How does a small protein grip a surface where an exposed strand, with backbone groups free to hydrogen bond, lies among both greasy and charged side chains? Any water it displaces must be repaid with well-matched contacts. The target posing this problem is a prolyl oligopeptidase family serine peptidase from Eubacteriales. Every structure and binding effect here comes from computation, not experiment.

The target's sequence is: MKTTTLKYKKLDYILSVPDDFSEDRKYPLIVFLHGAGGRGTDINMICSNPYFEITSKYEFDAVTFAPQCYANSWFDIFEALQDFIKFAVSHKFIMTEKVYLVGASMGGYATWQMAMTMPHLFAAIVPICGGGMYWNAGRLKNIKIWAYHGSEDETVFVEESVKMVDAVNAAGGDARLTVCNGVGHNSWINAYNSKELFQWLFAQTNNHEVCEVKGFDNQELFG

The starting binder, an 83-residue miniprotein, is: ELKARLKGLSEEIRRLVEADSDYDYPQPPPIHAFYNPETGTYTFVVRDEDGNIIDVIEGVPPEKFLEYLKKAREIIEKYLRRR

Co-folded model of the target and the binder:
């Protein structure tokens, strides 16, 4: 994987691409949302996130955009994050049917909420040790979901993921949960080390081509 | 200041890795919860570190999810004691 640091408006971000990357190809997209420990203006904090170290061994044939939160939470800058994700999807080398969100802790909450805000954009999400507004989960019914949580998490109780997953399923969606038995508030290590999780992720495809893919025409969205 | 922030993050990660080394990683076996829309219930699948299924709990009602999660954890504890 090759990485570079870039800036879009106020957001510093990492772009990670395959070693044989070509702008003339199309790739699946992961947007990675770090937890509270990555907040700041020093992008090297995101470069050293365990996500990149652990997942580099898989040599994804995909691109990753990982913005840095410059505020106290993603929710303080939620509109900026939403604009950033639209910017990431706008690149001509993105398979718009294979757009994914992955996030842990604070980023897990942001993953849940962003998917509820733009439910037509994502094929699948991986919210890790987070939670959300479970009464709003009906908006997620067309998104494939694999959540992770530690059974001993005392920072964000496992009930937060259970509520979200069950609310999605009750609304007719497709959500699964992996509970990392005996793990506290670091279940993202378990998720990043799961080859099966990423094999599942890259198999998911967004089938909104007739209605919503045309609504995301690059000229109209990114003008 | 930058080095201090990076060192602080590395320190936290080292603590987490050390705690994981006190537990056999990748472990204990996770509990995978899959929803069956035809029955309205969950199936809990417990796998070992090699991906082999060591137990399956079918027909878990949503309102008893956490109760059955505790039962699945007891199964894992018995499995670990046999190793």
């Amino acid at each position: 994987m090759k990485t570079t640091t870039l800036k879009y408006k106020k957001l510093d971000y990492i772009l990670s691409v395959p070693d044989d990357f070509s702008e003339d190809r199309k790739y699946p997209l992961i947007v990675f949302l770090h937890g509270a420990g990555g907040r700041g203006t020093d992008i090297n904090m995101i470069c050293s996130n365990p996500y990149f170290e652990i997942t580099s061994k898989y040599e994804f044939d995909a691109v990753t955009f990982a913005p840095q939160c410059y505020a106290n939470s993603w929710f303080d800058i939620f509109e900026a994050l939403q604009d950033f994700i639209k910017f990431a999807v706008s690149h001509k080398f993105i398979m718009t049917e294979k757009v994914y969100l992955v996030g842990a802790s604070m980023g897990g909450y942001a993953t849940w909420q962003m998917a509820m805000t733009m439910p037509h954009l994502f094929a699948a999400i991986v919210p890790i040790c987070g939670g959300g507004m479970y009464w709003n989960a009906g908006r997620l019914k067309n998104i494939k979901i694999w959540a992770y949580h530690g059974s001993e998490d005392e920072t964000v109780f496992v009930e937060e993921s259970v509520k979200m997953v069950d609310a999605v399923n009750a609304a007719g969606g497709d959500a699964r949960l992996t509970v990392c038995n005996g793990v506290g508030h670091n279940s993202w290590i378990n998720a990043y080390n799961s080859k099966e999780l990423f094999q599942w992720l890259f198999a998911q495809t967004n089938n909104h081509e007739v209605c919503e893919v045309k609504g995301f025409d690059n000229q109209e969205l990114f003008g | 200041e930058l080095k201090a922030r990076l060192k602080g993050l590395s320190e936290e990660i080292r603590r987490l890795v050390e705690a994981d080394s006190d537990y056999d990683y990748p472990q204990p076996p996770p509990i995978h919860a899959f929803y069956n829309p035809e029955t309205g219930t969950y199936t809990f699948v417990v796998r070992d570190e090699d991906g082999n299924i060591i137990d399956v709990i079918e027909g878990v009602p949503p309102e008893k999810f956490l109760e059955y999660l505790k039962k699945a954890r007891e199964i894992i504890e018995k499995y670990l004691r046999r190793r």

The binder's first strand pairs with the target's, Ile31 to target Val179 and Ala33 to target Leu177, while its third helix lies alongside. Each step alters the current lead, the best design so far.

Does Y35R disrupt the binder's association with the target? Yes, the predicted disruption is severe, and the substitution is dropped. Binder Tyr35, on the first strand, rests against target Asn169; with arginine, no reliable binding arrangement emerges. A flexible, charged chain is probably a poor stand-in for a flat ring.

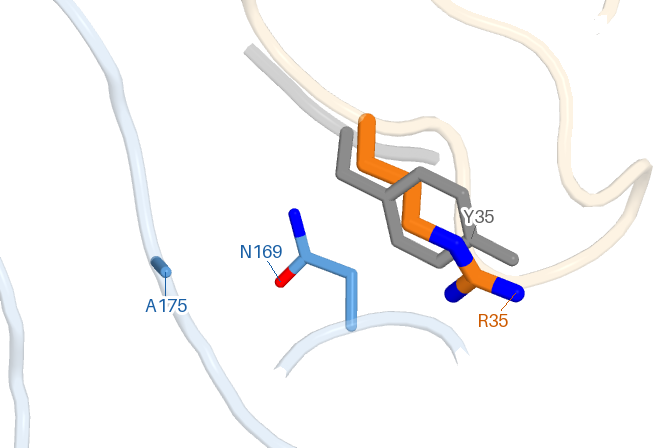
Y35R near target Asn169 and Ala175, with the old side chain gray, the new one orange and target residues blue. Only one of the repeated predictions is pictured each time, with dashes for its possible hydrogen bonds; the description keeps to bonds found in a majority of the models.

Is L16T with Y35T an upgrade over the current lead? No, it's a large predicted downgrade, with no dependable docking. Binder Leu16, in the second helix, has no consistent target contact, while Thr35 removes the ring beside target Asn169. Losing that ring may again be costly, but either substitution could be responsible.

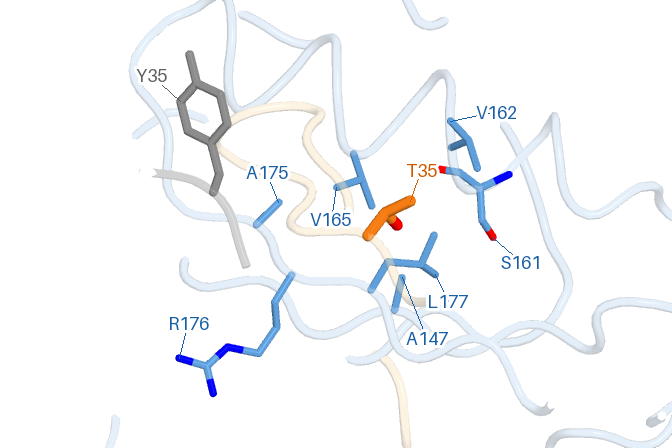
Y35T laid onto the earlier design's pose, near target Val165, Ala175, Arg176 and Leu177.

Say we engineer F65D into the binder: gain, loss or no real change? A heavy predicted loss. Binder Phe65, in the third helix, covers target Val162 and Leu177, whereas the aspartate variant finds no convincing placement. Burying a carboxylate against these hydrocarbons would likely cost it water and offer nothing in return.

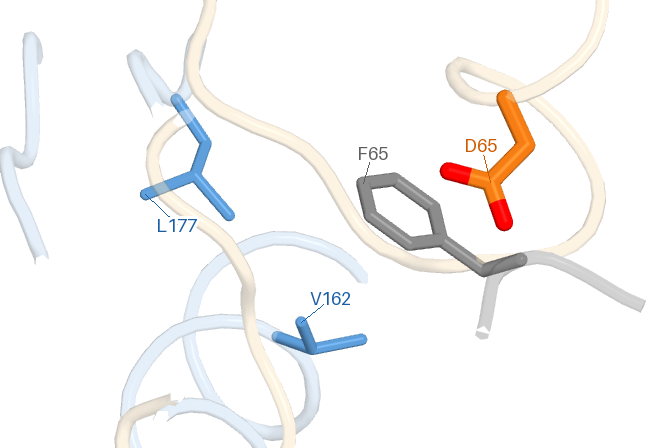
F65D laid onto the earlier design's pose, beside target Val162 and Leu177.

Can you tell me whether F34H with L66Y improves or worsens binding? The pair is predicted to worsen it. On the binder's first strand, His34 meets target Arg176 as phenylalanine did. On its third helix, Tyr66 keeps leucine's contact with target Glu159 and adds Val162. The binder shifts, bringing its Pro28 against target Val183 and Asn190. These added contacts don't explain the decline, and neither substitution can be singled out.

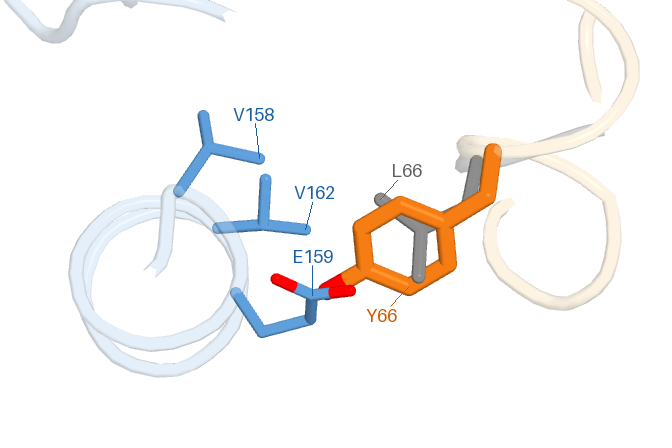
L66Y beside target Val158, Glu159 and Val162.

Is the variant with P62G and I76H expected to keep, gain or lose binding? It is likely to lose a great deal, and its position becomes uncertain. Binder Pro62, in a loop, only grazes target Asp166, while Ile76, in the third helix, leans on target Asn181. Glycine may loosen the loop, or histidine may fit poorly; this step cannot separate the two.

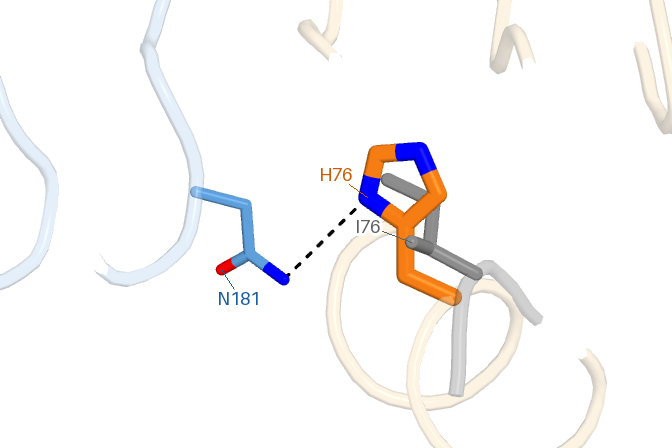
I76H beside target Asn181.

How would you characterise the outcome of Y25N with A33F? Predicted binding is badly impaired, with no trustworthy complex. The binder's loop residue Tyr25 has no lasting target contact, but Ala33 hydrogen bonds through its backbone to target Leu177. A bulky ring could pry the strands apart, though the loop substitution may also contribute.

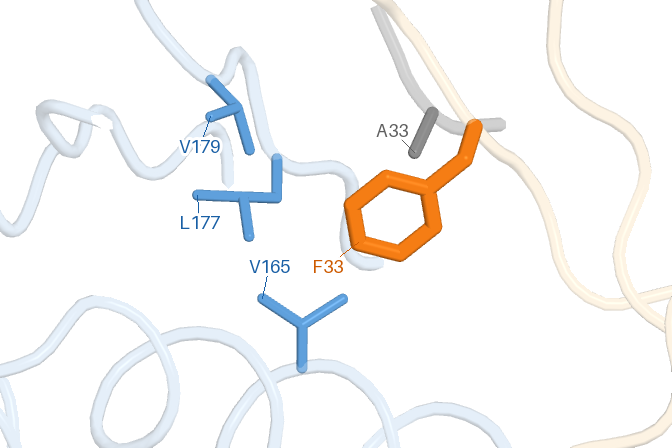
A33F among target Val165, Leu177 and Val179.

Does F65Y disrupt association? Yes, strongly in the prediction. One added hydroxyl turns the binder's contact with target Val162 and Leu177 into an unresolved placement. Together with the aspartate result, this suggests a snug, greasy spot that tolerates polar oxygen poorly. The starting design remains the current lead.

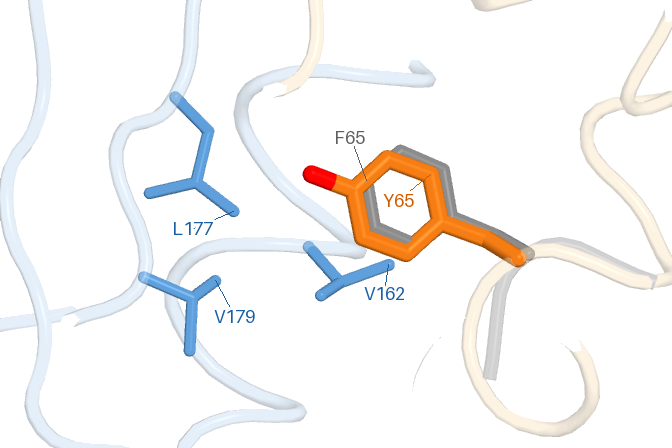
F65Y beside target Val162, Leu177 and Val179.

Is R73E an upgrade? Yes, a large predicted upgrade, and it becomes the current lead. Binder Arg73, in the third helix, forms a salt bridge with target Glu152 and lies against Asn181; glutamate merely brushes target Ser151 and Asn181. The binder shifts, so that its Pro29 makes a backbone hydrogen bond with target Asn181 and its Pro28 meets target Val183 and Asn190. Giving up the salt bridge apparently permits a better seating that extends the backbone pairing.

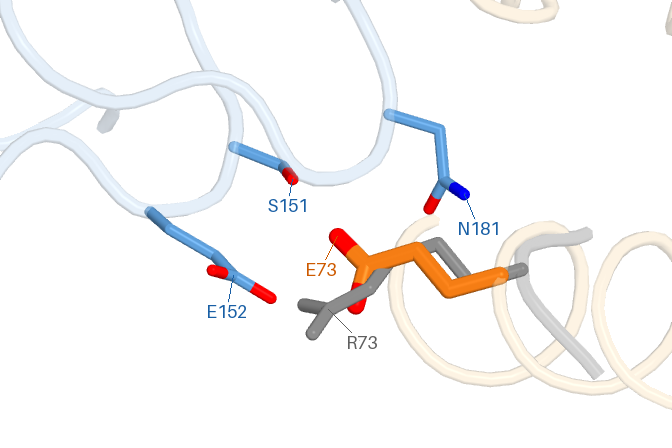
R73E near target Ser151, Glu152 and Asn181.

Say we introduce A19Q: gain, loss or no real change? No real change is predicted, so it is set aside. Alanine and glutamine at this binder loop position both just skim target Glu196. Binder Tyr23 gains contact with target Ser194, to no evident benefit.

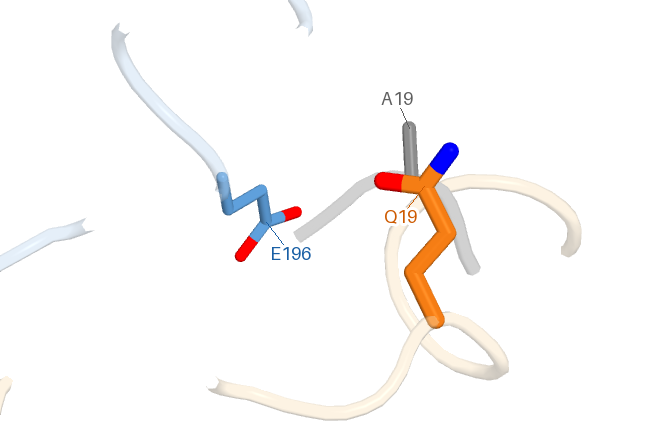
A19Q near target Glu196, with the old binder laid onto the new pose.

Does H32Y improve or worsen binding? It worsens predicted binding greatly. Binder His32, within the paired strand, touches and hydrogen bonds to target Thr178. Tyrosine keeps the touch and reaches target Trp146 but loses the bond, and binder Pro28 parts from target Asn190. Extra aromatic surface seems a poor exchange for a well-placed polar contact.

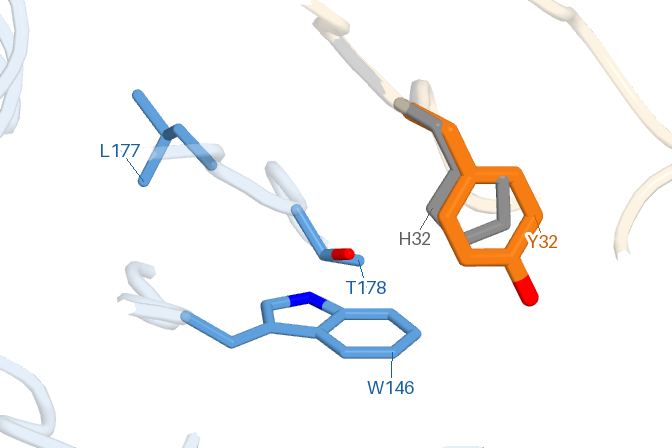
H32Y beside target Trp146, Leu177 and Thr178.

Should we expect the Y35F variant to keep, gain or lose binding? It is likely to gain, and it becomes the current lead. The binder's ring still rests against target Asn169. Elsewhere, binder Asp22 meets target Lys195, and binder Arg47 forms a salt bridge with target Glu196. Given the arginine and threonine variants, this position seems to want a ring and to do better without the hydroxyl.

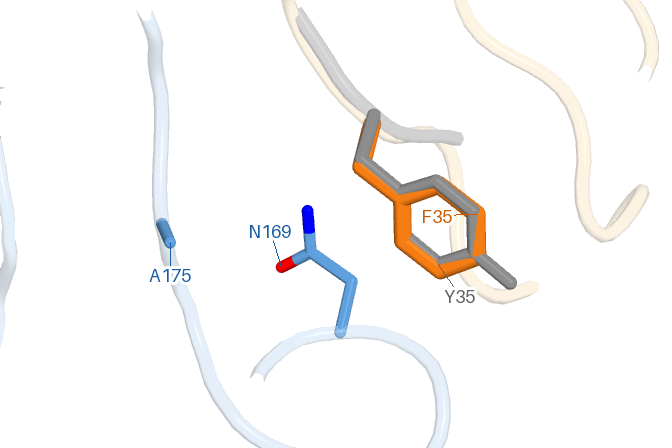
Y35F beside target Asn169 and Ala175.

How does A19Q with P30R turn out? Predicted binding improves, and both are carried forward. Binder Gln19 now lightly contacts target Glu196 and Gln199. On the first strand, Pro30 only grazed target Thr178 and Val179, whereas arginine lies firmly against Thr178. Binder Tyr23, Gln27 and Pro28 gain target Asn193, Asn190 and Cys180, respectively, while binder Asp22 loses target Lys195 and binder Asp24 its salt bridge to target Lys57. A19Q was neutral in an earlier lead, which hints at Arg30, but P30R is never tested alone.

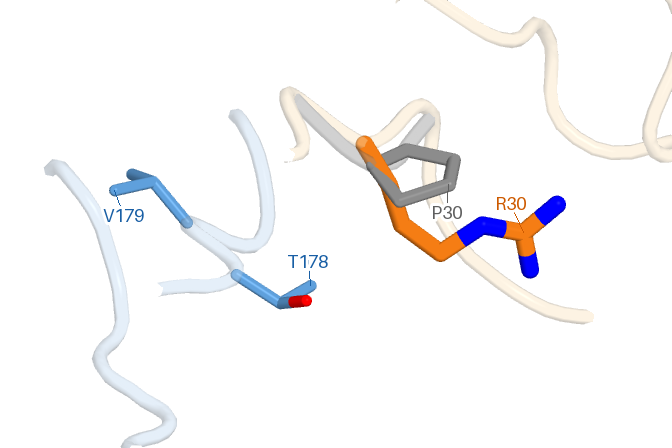
P30R beside target Thr178 and Val179.

Does F34Y disrupt association? No, predicted association is essentially unaffected, and the current lead stays. Either binder ring lies against target Arg176. Binder Arg30 gains target Cys180, and binder Tyr23 loses target Asn193. Binder Glu12 loses both a salt bridge to target Arg176 and an unfavorable approach to Asp174, changes that may offset each other.

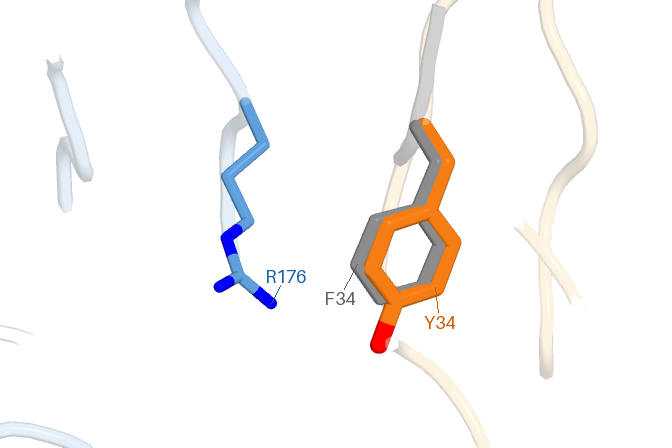
F34Y beside target Arg176.

Is Y25D an upgrade? No, it's a predicted sideways move and is not kept. In the current lead, the binder's Tyr25 rests on target Asn193; aspartate instead forms a salt bridge with target Lys57, and binder Tyr23 also leaves Asn193. The new charge pair may simply repay the lost packing.

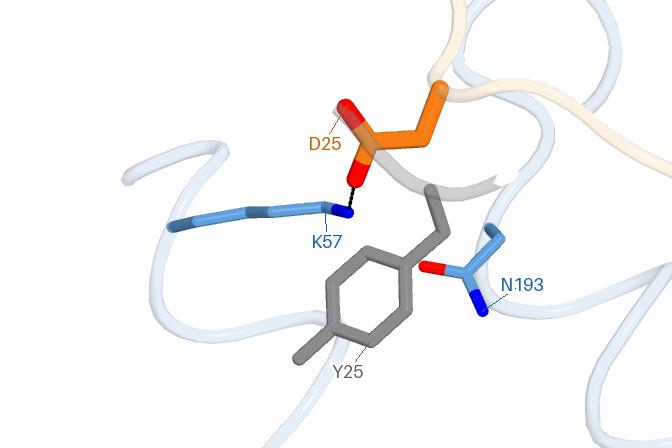
Y25D near target Lys57 and Asn193.

Say we make I76F: gain, loss or no real change? A predicted loss. Phenylalanine meets target Asn181 as the binder's isoleucine did, but binder Tyr23 loses target Asn193 and binder Gln27 loses target Asn190. The larger side chain may nudge that loop out of place.

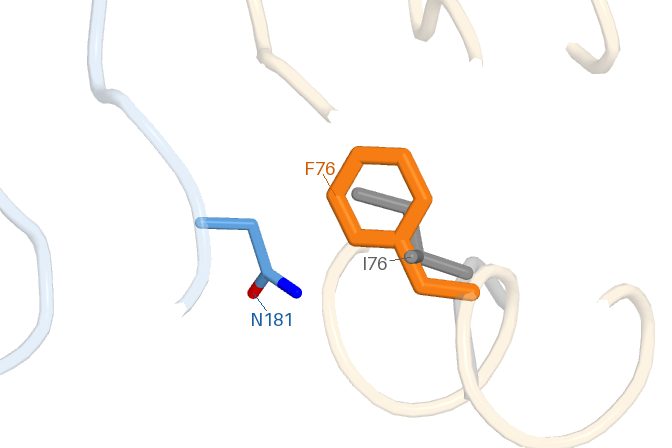
I76F beside target Asn181.

The best design overall carries A19Q, P30R, Y35F and R73E, and is predicted to bind far better than the start, with a confidently modelled interface: ELKARLKGLSEEIRRLVEQDSDYDYPQPPRIHAFFNPETGTYTFVVRDEDGNIIDVIEGVPPEKFLEYLKKAEEIIEKYLRRR

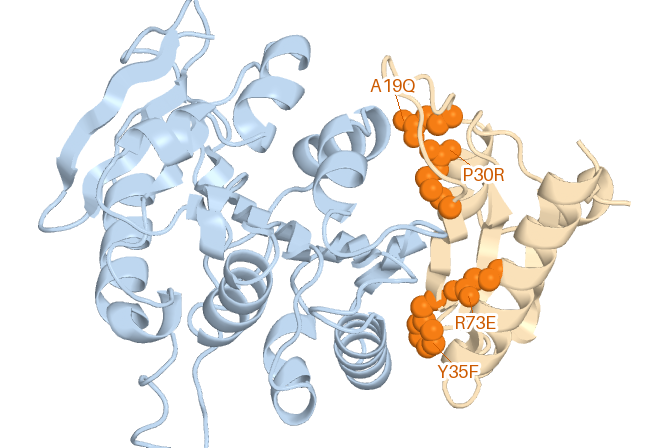
The final complex, with the target pale blue, the binder pale orange and side chains that differ from the start as orange spheres.

What, then, does this target want? The predictions favor backbone pairing from binder Pro29, Ile31 and Ala33 to target Asn181, Val179 and Leu177. Along the binder's strand, they favor histidine at 32 to hydrogen bond with target Thr178, phenylalanine or tyrosine at 34 against target Arg176, phenylalanine at 35 against target Asn169, and probably arginine at 30 and a small residue at 33. In its third helix, they favor phenylalanine at 65 over target Val162 and Leu177, isoleucine at 76, and glutamate over arginine at 73. Binder Leu66 and Leu69 add nonpolar cover, and Tyr42 hydrogen bonds to target Asp166 and Asn169, though none is varied alone. The predictions argue against polar groups at binder position 65, arginine at 35, bulkier rings at 32 or 76, and assuming that an extra contact or salt bridge must help.